# Shaping a minibinder against polyhydroxyalkanoic acid synthase

The target is polyhydroxyalkanoic acid synthase from Pseudomonadota, possibly a single domain of it.

Target sequence: MADIDIRRPHSRSLKDARAAIERVAEHIAAKFDVEYGWNGDTMEFSRSGVDGHIAVTAKEVHVTATLGFLLMAIRGPIEREIHQYLDREFG

Starting binder, 68 residues: SPEAAEEIRREARLTRPLIDRILHYIGRPDQGFDPDDPDSMNSPEARAYRERGERRVSDWYERRLRAA

The target site has a hydrophobic core of Phe32, Phe69, Leu70, Leu71, Ile74, Pro77 and Ile78, bordered by the charged Lys31, Arg47, Arg80 and Glu81. The binder covers it with helix 1, the following loop and helix 3. All structures, and all verdicts on whether a mutation helps, harms or preserves binding, are computed rather than measured.

## Helices 1 and 3 over the hydrophobic core

R56L and Y61M together are expected to lower affinity for the target. In the starting binder's helix 3, Arg56 grazes target Ala73 and Tyr61 rests against target Leu70. The mutant has no reliably placed complex. Losing the aromatic ring may matter, but the two effects cannot be separated.

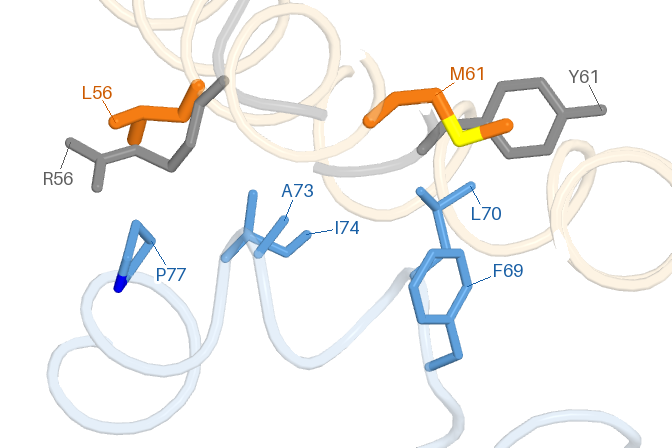
R56L and Y61M near target Leu70 and Ala73, with old side chains in gray, new ones in orange and target residues in blue. Throughout, dashed lines are the polar contacts of just the one model drawn; only those that persist from model to model count as bonds in the text.

With T15K in place, the binder is predicted to underperform the starting design. Thr15, in helix 1, lightly touches target Ser48, Gly49 and Leu70, and the lysine variant has no convincing binding mode. A long, charged side chain probably fits poorly so close to the core.

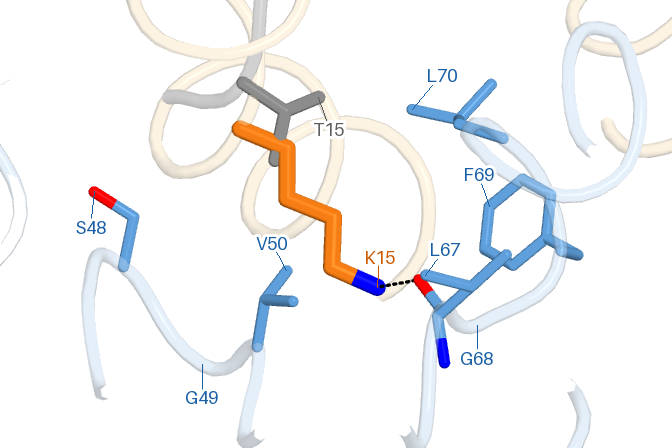
T15K beside target Ser48, Gly49 and Leu70.

Grafting G53L onto the starting design improves its modelled grip. Gly53 in helix 3 makes no lasting contact, whereas leucine reaches target Ile74 and Pro77, and binder Thr15 now settles against target Leu71. Leucine likely fills a gap over nonpolar surface, and it also favors a helix more than glycine does. G53L is carried forward.

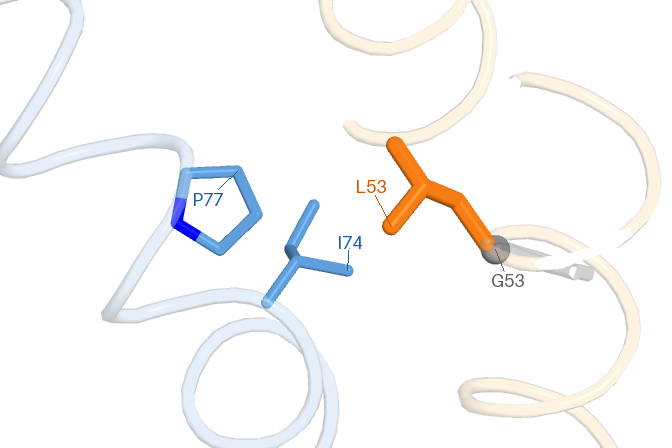
G53L with target Ile74 and Pro77.

## Helix 1 along target Lys31, Phe32 and Arg47

R21D is expected to lower affinity sharply. Binder Arg21 hydrogen-bonds to the backbone of target Lys31 and lies against target Phe32. With aspartate, the binder cannot be placed with confidence. This short acid can neither donate a side-chain hydrogen bond nor offer much packing surface, which plausibly explains the loss.

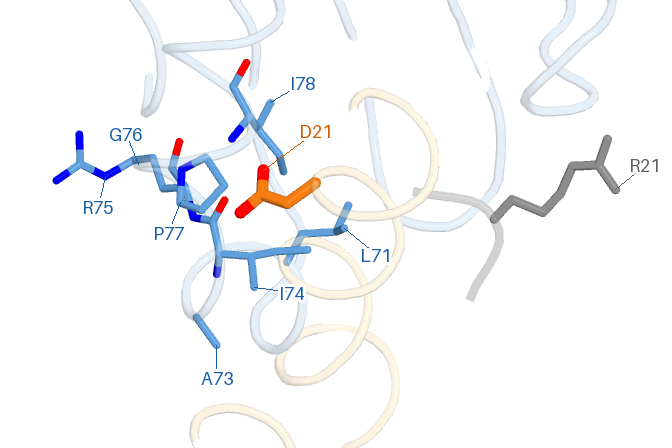
R21D laid onto the earlier design's pose, with target Ile74, Pro77 and Ile78 drawn.

Carrying L14E, the binder is predicted to roughly match the best design so far. Binder Leu14 only brushes target Arg47 and Ser48. Glutamate brings a backbone hydrogen bond with that arginine, while binder Leu18 loses contact with target Leu71. The changes may offset each other, and the mutation is not kept.

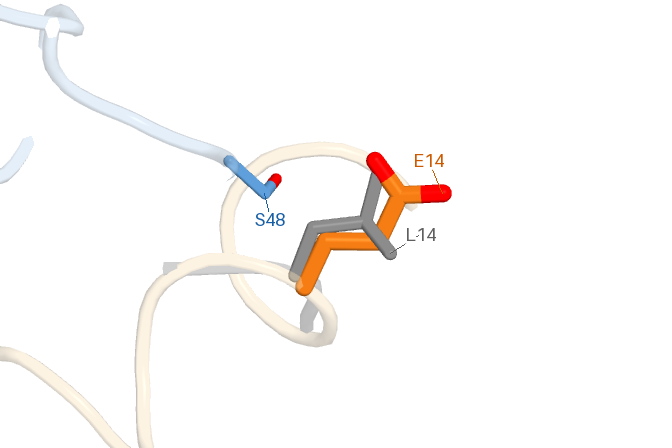
L14E next to target Ser48.

Adding R21M and I26E greatly loosens the computed grip, leaving no well-defined complex. Methionine cannot reproduce the hydrogen bond from binder Arg21 to target Lys31. In the loop, Ile26 leans on target Pro77 and Glu81, so glutamate there could put like charges together. Either mutation could be responsible.

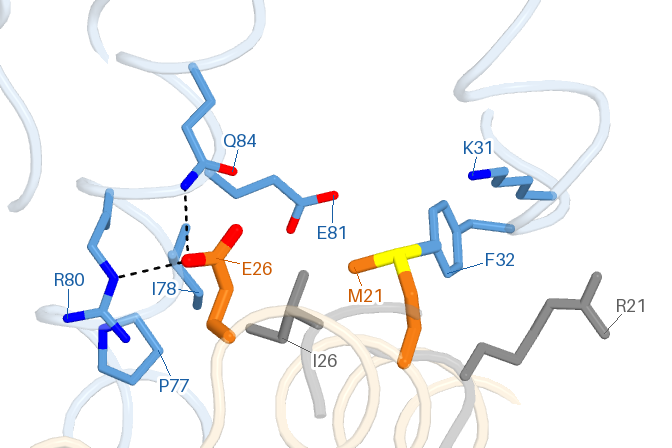
R21M and I26E with target Lys31, Phe32, Pro77 and Glu81.

P17S is expected to weaken binding substantially. Pro17 in helix 1 makes only glancing contact with target Arg47, yet the serine variant finds no dependable position on the target. The contacts do not explain so large an effect.

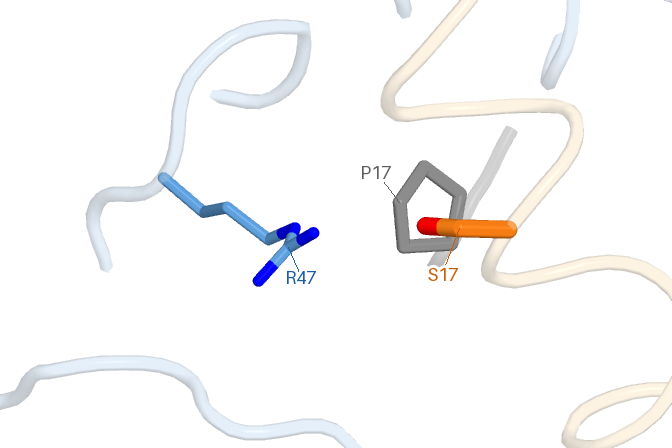
P17S near target Arg47.

## Around target Phe69

With I8L, the binder is predicted to outbind the best design so far. Both isomers contact target Phe69 from early in helix 1. Binder Ala12 now also meets that ring and binder Trp60 meets target Leu70, although binder Leu18 leaves target Leu71. Moving the side-chain branch away from the backbone may suit both the helix and the packing. I8L is kept.

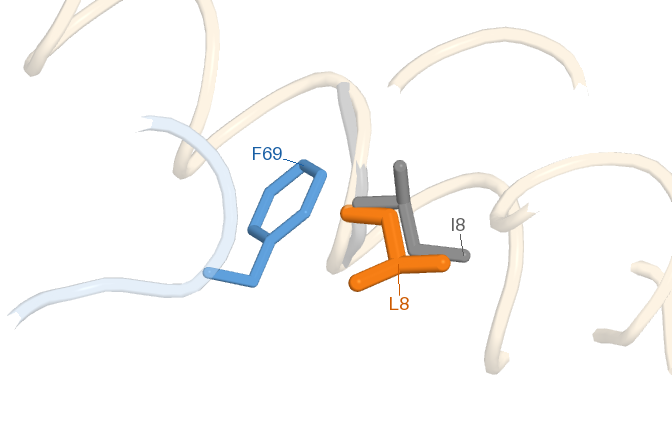
I8L against target Phe69.

Introducing R21F and R64I markedly loosens the modelled grip. Binder Arg21 engages target Lys31 and Phe32, while Arg64 in helix 3 lies on target Phe69. Without them, the binding mode is uncertain. Hydrophobic replacements need not help even beside aromatic residues, though the blame cannot be assigned to either one.

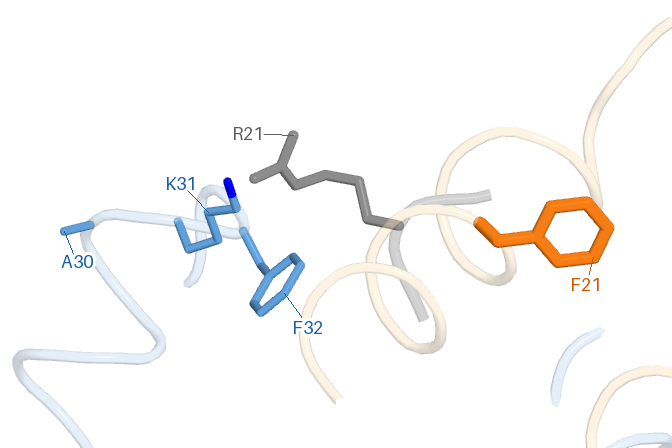
R21F with target Ala30, Lys31 and Phe32.

R28P and W60E together are expected to raise affinity. Loop position 28 has no persistent target contact before or after. Trp60 in helix 3 hydrogen-bonds to the backbone of target Phe69 and touches target Phe69, Leu70 and Ala73, whereas glutamate keeps only the alanine contact.

The surrounding interface shifts too. Binder Leu14 gains a backbone hydrogen bond with target Arg47, and binder Pro29 and Val57 reach target Arg80 and Ile74, respectively. Binder Glu11 loses its hydrogen bond to target Phe69, binder Ala12 draws back from the same residue, and binder Ile19 leaves target Leu71. The binder may sit better overall, but neither mutation can be credited alone. Both are carried forward.

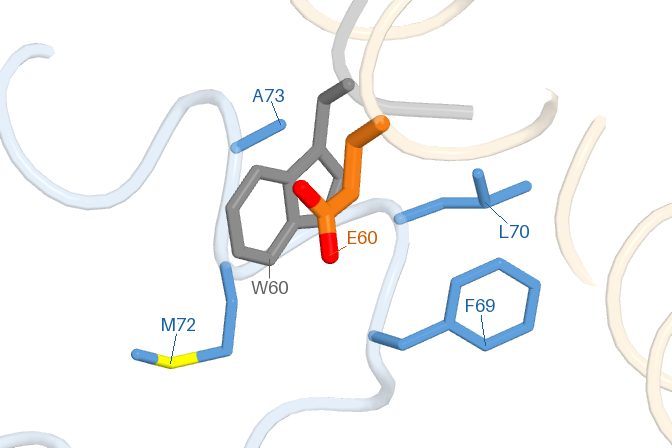
W60E with target Phe69, Leu70, Met72 and Ala73.

## The packing face of helix 1 and the adjoining loop

With Y25D, the binder is predicted to fall far short of the best design so far. Tyr25, at the end of helix 1, covers target Lys31 and Phe32, and the aspartate variant has no trustworthy placement. A small charged group presumably cannot replace the ring's broad surface.

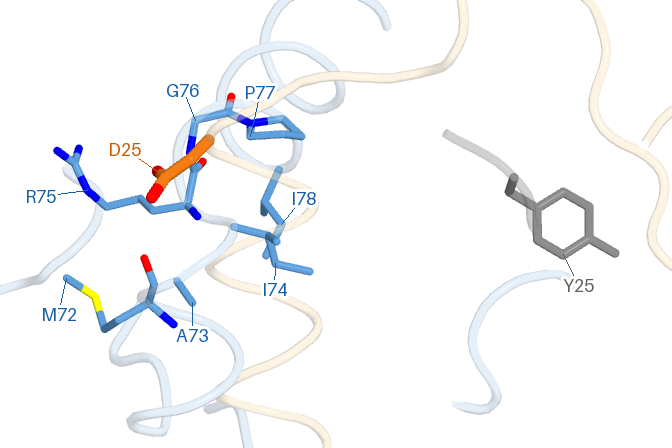
Y25D laid onto the earlier design's pose, with target Ala73, Ile74 and Pro77 drawn.

Grafting on Y25Q greatly loosens the predicted grip. The tyrosine's packing against target Lys31 and Phe32 again gives way to an uncertain complex. Because glutamine is neutral, the missing ring explains both results better than charge does.

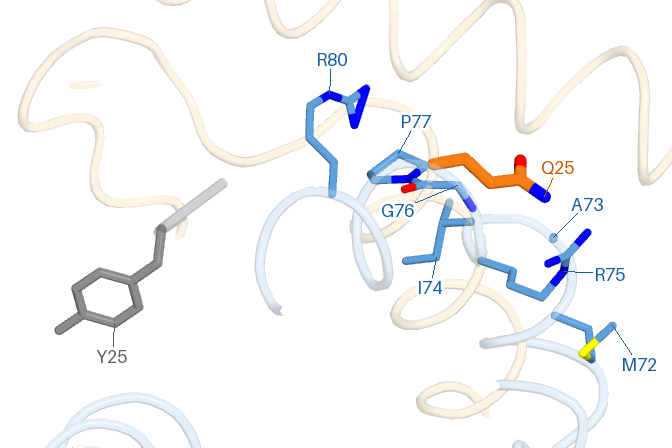
Y25Q laid onto the earlier design's pose, with target Ile74, Pro77 and Arg80 drawn.

A12L is expected to reduce affinity. Ala12 in helix 1 just skims target Phe69 and Leu70, while leucine presses against the latter. The added contact does not explain the decline, though crowding is possible.

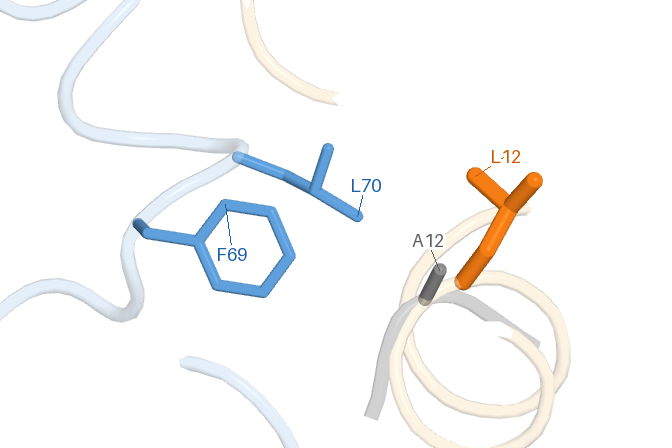
A12L beside target Phe69 and Leu70.

With L8F and I22W, the binder is predicted to trail the best design so far by a wide margin. Position 8 still contacts target Phe69. Binder Ile22 nestles among target Phe32, Ile74 and Ile78, and tryptophan trades target Ile74 for Glu81. Binder Ile19 regains target Leu71, but binder Ile26 loses target Glu81, and binder Val57 loses target Leu70 and Ile74. One or both larger rings may wedge the surfaces apart.

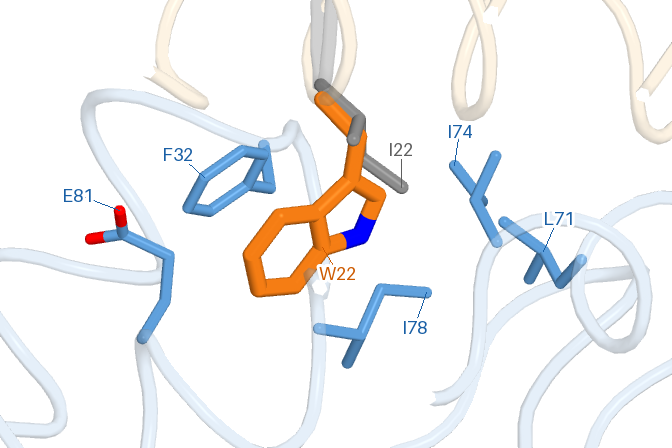
I22W among target Phe32, Ile74, Ile78 and Glu81.

Adding I22L and Y25L weakens the computed grip considerably. Both leucines keep contact with target Phe32, but position 22 loses target Ile74 and position 25 loses target Lys31. Binder Ile26 gains target Ile78, while binder Leu18 and Val57 lose target Val50 and Ile74, respectively. For this pair, shape seems to matter beyond hydrophobicity alone.

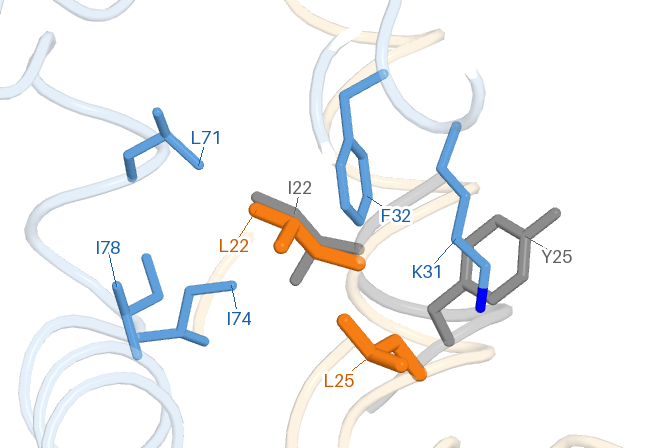
I22L and Y25L with target Lys31, Phe32, Ile74 and Ile78.

P29W is expected to lower affinity. In the binder's loop, Pro29 rests on target Arg80. Tryptophan instead contacts target Glu81 and Gln84, hydrogen-bonding to the former, while binder Ile22 loses target Ile74 and Ile78. The gain at the rim apparently costs more valuable packing in the core.

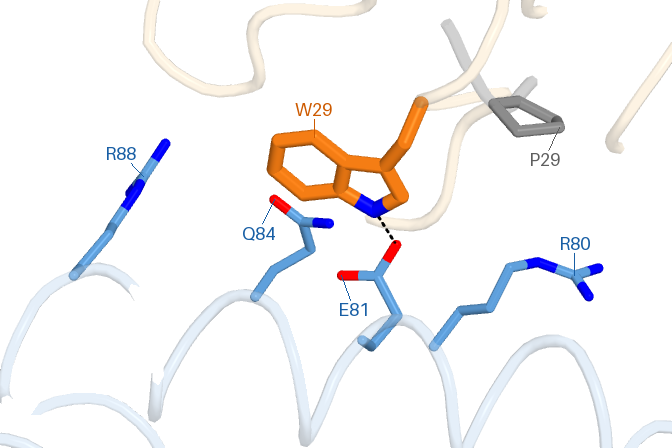
P29W near target Arg80, Glu81 and Gln84.

## The interface as a whole

The best design overall combines I8L, R28P, G53L and W60E. It is predicted to bind far better than the starting design, with a confidently modelled interface.

Final sequence: SPEAAEELRREARLTRPLIDRILHYIGPPDQGFDPDDPDSMNSPEARAYRERLERRVSDEYERRLRAA

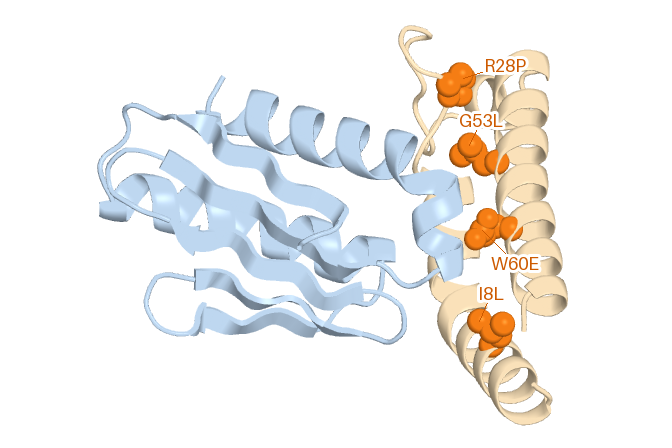
The final complex, with the target in pale blue, the binder in pale orange and side chains that differ from the start as orange spheres.

The predictions favor a binder that covers the target's hydrophobic core with medium-sized aliphatic side chains: Leu18, Ile19 and Ile22 from helix 1, Ile26 from the loop, and Leu53 and Val57 from helix 3. Beside target Lys31 and Phe32, they favor a long hydrogen-bond donor at binder position 21 and an aromatic ring at 25. At target Phe69, they prefer leucine to isoleucine at binder position 8, alongside binder Tyr61 and Arg64. Binder Pro28 and Glu60 are supported only as a pair, and position 14 tolerates glutamate.

They disfavor lysine at binder position 15, aspartate at 21, and polar residues lacking a ring at 25. They also argue against added bulk at 12, large rings at 8 and 22 together, and the tested replacements for binder Pro17 and Pro29. A new contact at the rim appears unlikely to pay if it disturbs the core packing.